Interviewer: The target is an HTH hxlR-type domain-containing protein from Ktedonobacterales: MLELIADKWTALIFALLERQPTRFNELQRAIDGISHKVLTQTLRNLEQRGIVQRKITPTNPPAVEYSLSPLGITLIPLMAMLRQWAEEHMEEVEQARLVYGEKEEKIYG

The starting nanobody, numbered sequentially along its chain, is: QLQLVESGGGLVQAGGSMRLSCAASRNINFMLMGWHRQAPGKQRELVAKILTKLPEYADSVKGRFTISRDNTKNTVYLQMNSLKVEDTAVYYCAAGFGFNTWDYWGQGTQVTVSS

Here is the predicted structure of the unmutated complex.
Amino acid sequence: MLELIADKWTALIFALLERQPTRFNELQRAIDGISHKVLTQTLRNLEQRGIVQRKITPTNPPAVEYSLSPLGITLIPLMAMLRQWAEEHMEEVEQARLVYGEKEEKIYG
Amino acid sequence: QLQLVESGGGLVQAGGSMRLSCAASRNINFMLMGWHRQAPGKQRELVAKILTKLPEYADSVKGRFTISRDNTKNTVYLQMNSLKVEDTAVYYCAAGFGFNTWDYWGQGTQVTVSS
Repeated sequence: MLELIADKWTALIFALLERQPTRFNELQRAIDGISHKVLTQTLRNLEQRGIVQRKITPTNPPAVEYSLSPLGITLIPLMAMLRQWAEEHMEEVEQARLVYGEKEEKIYG
Repeated sequence: QLQLVESGGGLVQAGGSMRLSCAASRNINFMLMGWHRQAPGKQRELVAKILTKLPEYADSVKGRFTISRDNTKNTVYLQMNSLKVEDTAVYYCAAGFGFNTWDYWGQGTQVTVSS
């Protein structure tokens, strides 16, 4: 669950589905760099956990659209808060990584 | 943290065109980006937003304004055509996570449309 929610592709999928129910090919076209395999697996994992739902659109031929379930909607503010924290502390985190790397070089290097 | 800097505002005659730019200090590929405006004595209002490649517009500007983004330059644009005196406002670039939240704001750029 947490690994899936922390994934960058999941964040875009949530924002697009917050906008409106969306077909697979529309999601893939909207998300630059996502592969068909990654999108398929991500949506399947979200659907398996009740976060995303499939809806059959009565078109000719019929089309499958994805939407956020009521459970999925509850995650929107939580994912936004996590991403905002990351953006606001990115420089502090990177500085800590640099200090750690210098310390490891002196001890082991 | 993310910083947004608008440019391109100024004075233009009604019926004219103007292009605003918003330079972001970081990658914006995964963010909702948008333009808001505030006319004197009015509340700030959404003008246009873009998530990935999908734009949405306020009814008052639909067909006249175009939002776009160049992710390789971390820049968002607002092309404004057929400008009206009513378009006079300070225009703000904004960014956020999700589809309806705005967590980061630029300083604004003045657009004045004269008759």

Designer: Every structure and outcome here comes from computation, with nothing measured.

Interviewer: What does K53I, in the binder's CDR2, do?

Designer: It is predicted to be very harmful. Lys53 forms a salt bridge with target Asp32, hydrogen-bonds to the backbone of Arg29 and rests against Ala30. Isoleucine has no charged tip for such polar contacts, which may explain why no reliable complex emerges.

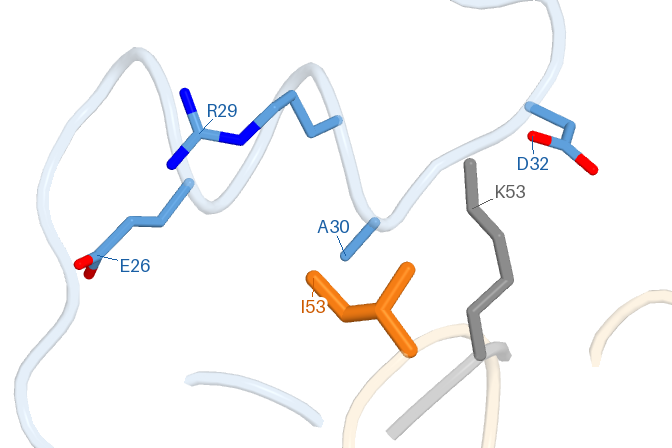
K53I overlaid on the earlier pose, with the old side chain gray, the new one orange, and target Arg29, Ala30 and Asp32 blue. Here and below, any dashes link polar atoms that lie close in one sampled model; only those that persist from model to model count as bonds in the text.

Interviewer: And G98S, in CDR3?

Designer: Predicted affinity stays level with the template, the best design so far, so glycine stays. Either residue only grazes the target. Binder Phe97 gains a backbone hydrogen bond to target Arg83, while binder Asp103 loses contact with target Gln84.

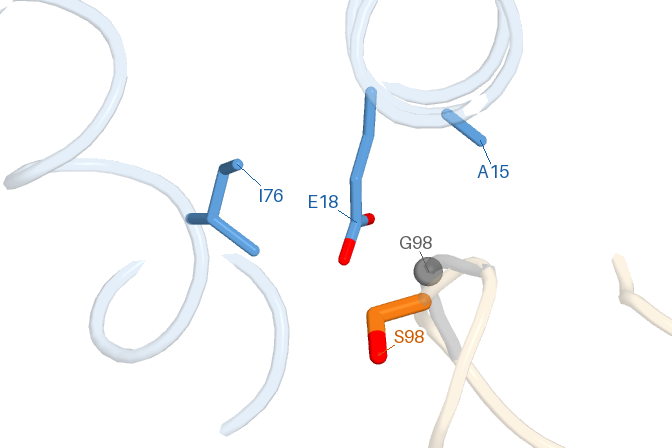
G98S beside target Ala15, Glu18 and Ile76.

Interviewer: How does L51R fare in CDR2?

Designer: Predicted affinity decreases sharply. Leu51 lies against Ala15 and Leu16 on a target helix. A long, charged arginine probably suits this nonpolar patch poorly, and the candidate cannot be placed with confidence.

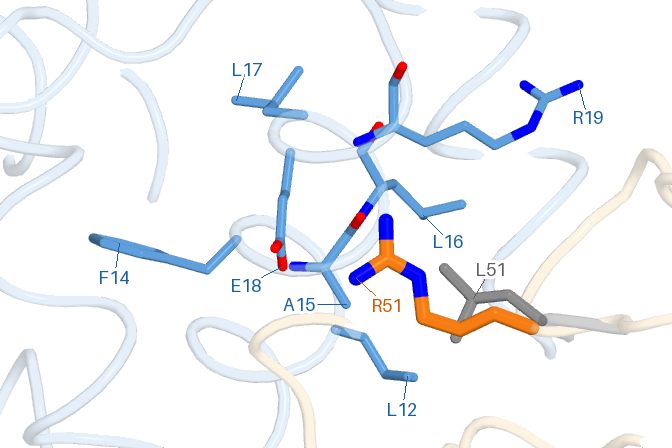
L51R overlaid on the earlier pose, near target Ala15 and Leu16.

Interviewer: What about E56D, in the same loop?

Designer: The predicted effect is positive, and this candidate becomes the template. Both acids pair with target Arg19, but aspartate is shorter and may hold that salt bridge with less flexibility. Binder Leu54 also picks up contact with target Ala30.

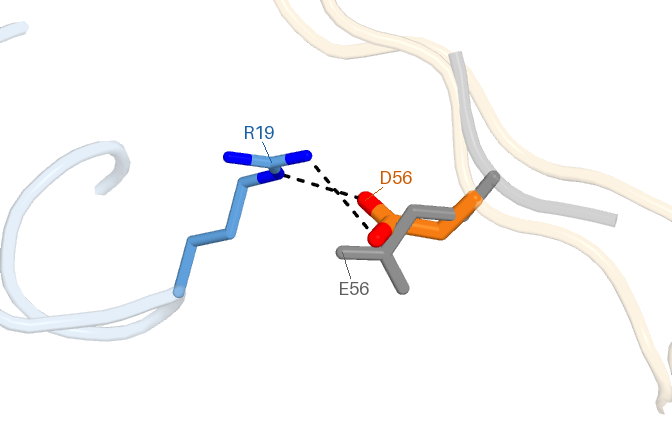
E56D with target Arg19.

Interviewer: What happens with F99W, in CDR3?

Designer: It is predicted to be harmful. Like phenylalanine, tryptophan lies against target Glu18 and Arg19 and bonds to Glu18 through its backbone. However, binder Asp56 loses its salt bridge to Arg19, perhaps because the larger ring disturbs that arginine.

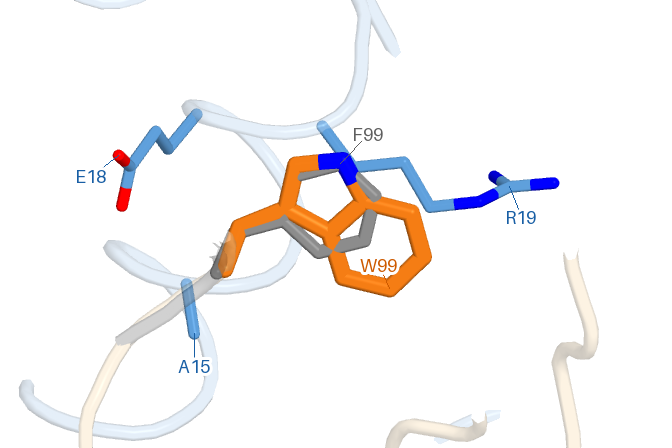
F99W beside target Ala15, Glu18 and Arg19.

Interviewer: And F99E?

Designer: The predicted effect is strongly negative, leaving no dependable binding arrangement. The substitution removes the ring that covers target Glu18 and Arg19, and its negative charge may repel Glu18.

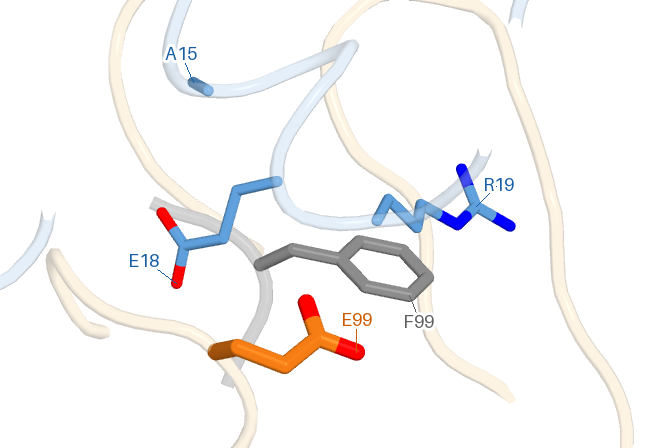
F99E with target Ala15, Glu18 and Arg19.

Interviewer: Further along CDR3, what does D103Q do?

Designer: Predicted affinity increases, and Gln103 joins the template. Both residues touch target Gln84, so the contacts do not explain the gain. Removing a negative charge may help near a target helix that carries Glu87 and Glu88.

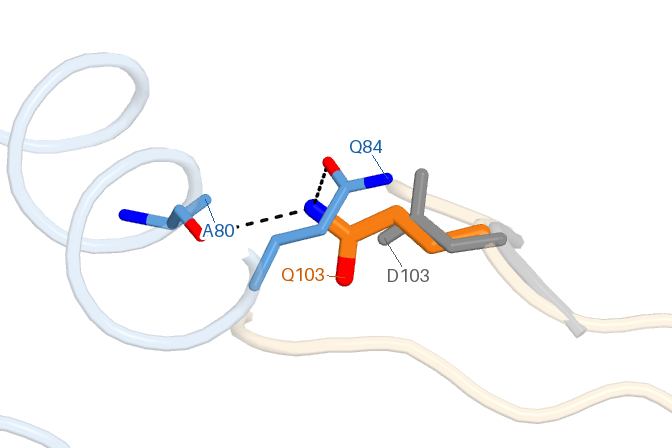
D103Q near target Ala80 and Gln84.

Interviewer: How does L51N compare with that template?

Designer: It is predicted to be very harmful, and the binder's placement becomes uncertain. Asparagine is close to leucine in size but polar, suggesting that target Ala15 and Leu16 need a hydrophobic partner.

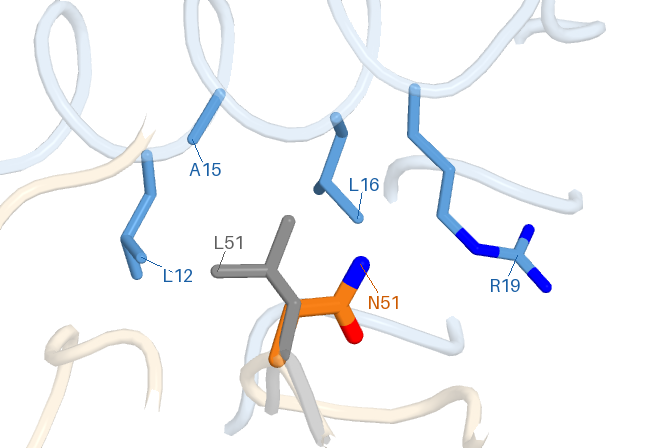
L51N overlaid on the earlier pose, beside target Ala15 and Leu16.

Interviewer: What about F30Y, in CDR1?

Designer: This substitution is predicted to be harmless, but is not kept. Phe30 touches target Lys8, Trp9 and Leu12, whereas tyrosine retains only Leu12. Binder Tyr104 gains a hydrogen bond to target Glu88, which might offset the lost packing.

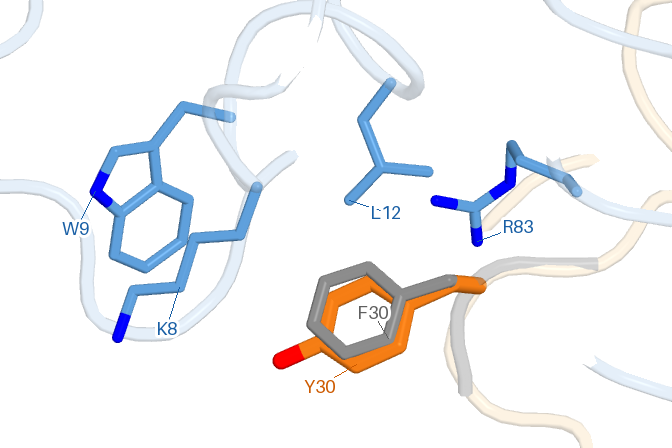
F30Y among target Lys8, Trp9, Leu12 and Arg83.

Interviewer: And Y104R, in CDR3?

Designer: The predicted effect is neutral, so Tyr104 stays. Arginine replaces the ring's packing against target Glu87 and Glu88 with salt bridges to both. The cost of pulling charged groups away from water may cancel their attraction.

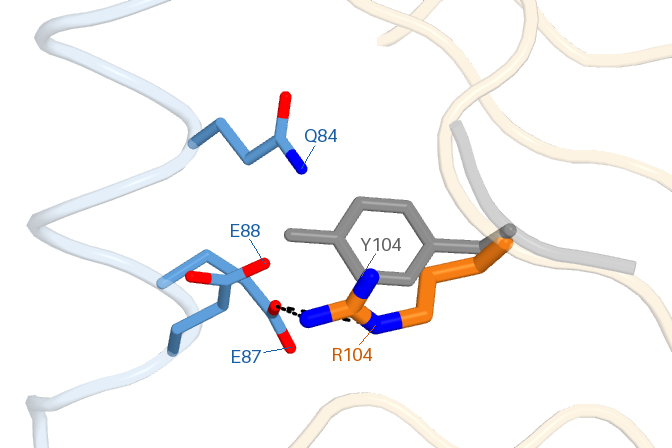
Y104R beside target Gln84, Glu87 and Glu88.

Interviewer: What does F99D give?

Designer: A large decrease in predicted affinity, with no trustworthy pose. As with glutamate, the likely problem is losing the ring while bringing an acid close to target Glu18.

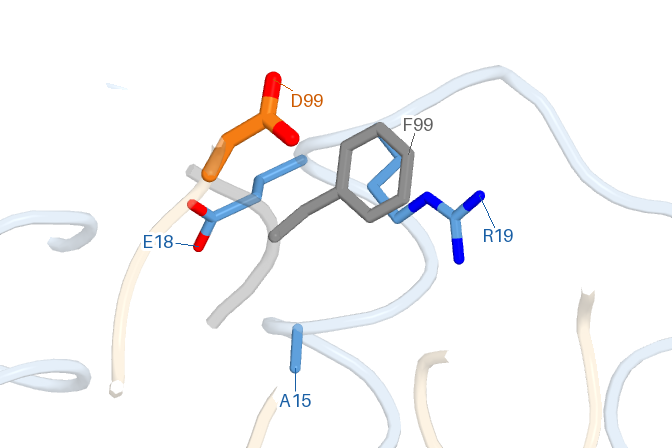
F99D near target Ala15, Glu18 and Arg19.

Interviewer: Back in CDR2, how does L54K do?

Designer: Its predicted effect is strongly negative. Leu54 leans on target Arg19, so lysine would plausibly put two positive charges together. The modelled complex is too uncertain to show its contacts.

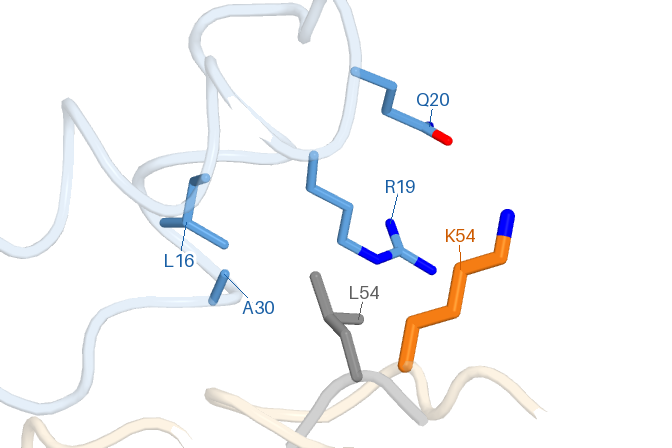
L54K overlaid on the earlier pose, with target Leu16, Arg19, Gln20 and Ala30.

Interviewer: What about F99Q?

Designer: Predicted affinity decreases steeply. Glutamine preserves the backbone bond and the packing at target Glu18 and Arg19, but neighboring binder Asn100 loses its hydrogen bond to Glu18. Since glutamine is uncharged, repulsion cannot explain every loss here; the phenyl ring may also hold the loop in shape.

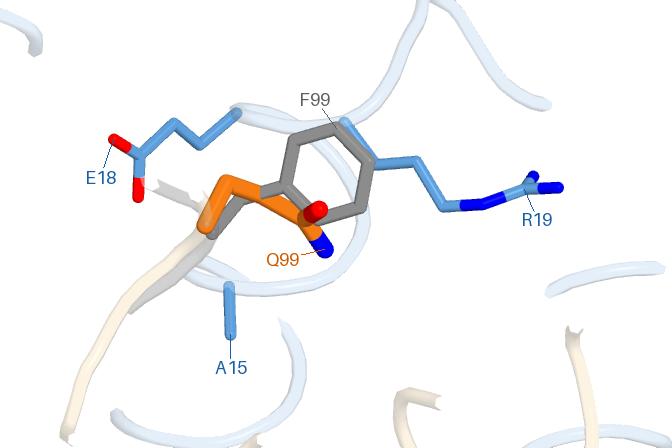
F99Q alongside target Ala15, Glu18 and Arg19.

Interviewer: And F30N, in CDR1?

Designer: It is predicted to be helpful and enters the template. Asparagine keeps contact with target Leu12, gives up Lys8 and Trp9, and makes a backbone hydrogen bond to Arg83. Binder Tyr104 also bonds to target Glu88, though binder Thr52 and Phe97 lose some packing. Each bond also appears in candidates that bring no gain, so neither alone clearly explains this one.

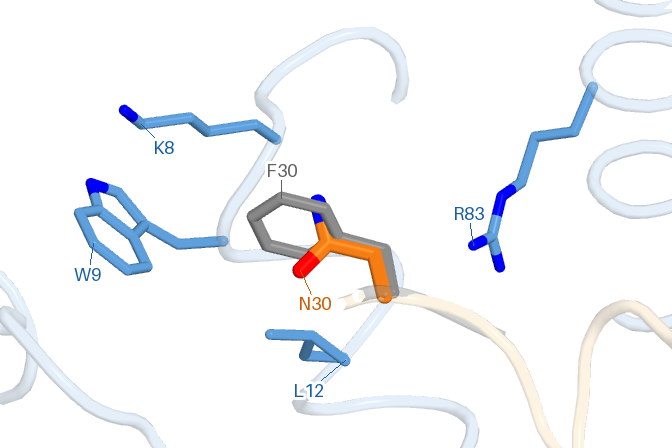
F30N with target Lys8, Trp9, Leu12 and Arg83.

Interviewer: How does L51V fare?

Designer: It is predicted to be very harmful. Valine still touches target Ala15 and Leu16, and its CDR2 neighbors gain contacts, but binder Asn100 loses its bond to target Glu18. The shorter, beta-branched side chain may change how the binder sits, so hydrophobicity alone seems insufficient.

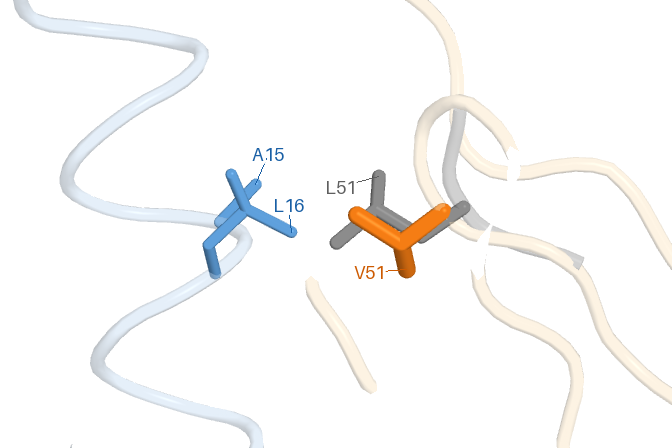
L51V against target Ala15 and Leu16.

Interviewer: Next door, what does T52F do?

Designer: The predicted effect is negative. Thr52 touches target Ala30 and hydrogen-bonds to its backbone. Phenylalanine adds contact with target Leu12, Leu16 and Ile31 but forfeits that bond, and binder Lys53 loses its bond to target Arg29. The extra packing apparently cannot replace these polar links.

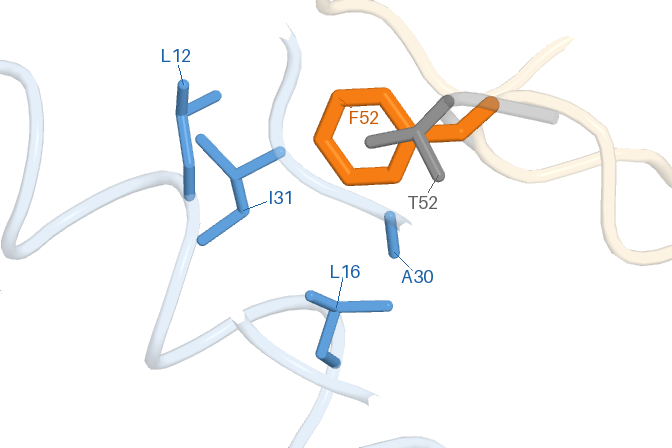
T52F among target Leu12, Leu16, Ala30 and Ile31.

Interviewer: And F99I?

Designer: Predicted affinity decreases greatly. Isoleucine still meets target Glu18 and Arg19, but the hydrogen bonds to Glu18 from its backbone and from binder Asn100 disappear. Binder Leu2 and Tyr104 also lose their bonds to target Glu87 and Glu88, suggesting that the change in shape disturbs the wider interface.

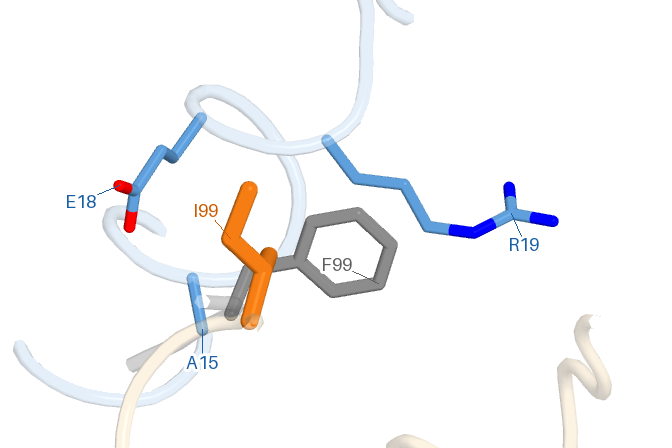
F99I next to target Ala15, Glu18 and Arg19.

Interviewer: Which candidate ranks highest overall?

Designer: The one carrying F30N/E56D/D103Q, with a confidently modelled interface and predicted binding far better than the start: QLQLVESGGGLVQAGGSMRLSCAASRNINNMLMGWHRQAPGKQRELVAKILTKLPDYADSVKGRFTISRDNTKNTVYLQMNSLKVEDTAVYYCAAGFGFNTWQYWGQGTQVTVSS

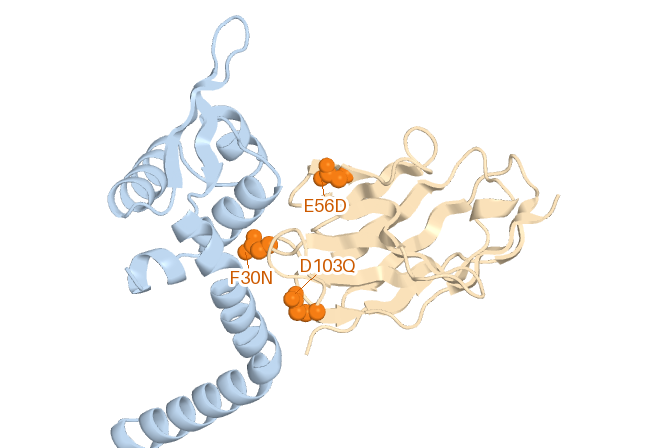
The final complex, with the target pale blue, the binder pale orange and the side chains of F30N/E56D/D103Q as orange spheres.

Interviewer: What does this target want from a binder?

Designer: The predictions favor closely fitted hydrophobic side chains along one target helix: binder Leu51 on Ala15 and Leu16, binder Leu54 on Arg19, and binder Phe99 across Glu18 and Arg19. Around them, they favor polar links, with binder Asp56 pairing with target Arg19, Asn100 bonding to target Glu18, and Thr52 and Lys53 reaching the target backbone at Ala30 and Arg29.

Binder Leu2, Arg26 and Phe97 meet the target stretch from Ala80 to Met90, though no substitution tests them. Nearby, neutral amides are preferred at binder positions 30 and 103, while 104 accepts tyrosine or arginine.

In the binder, the predictions argue against charged, polar or shorter replacements for Leu51, a positive charge at 54, and trading the hydrogen bonds at 52 or 53 for hydrophobic bulk. At 99, they prefer phenylalanine to every alternative tried, whether acidic, polar, branched or a larger aromatic.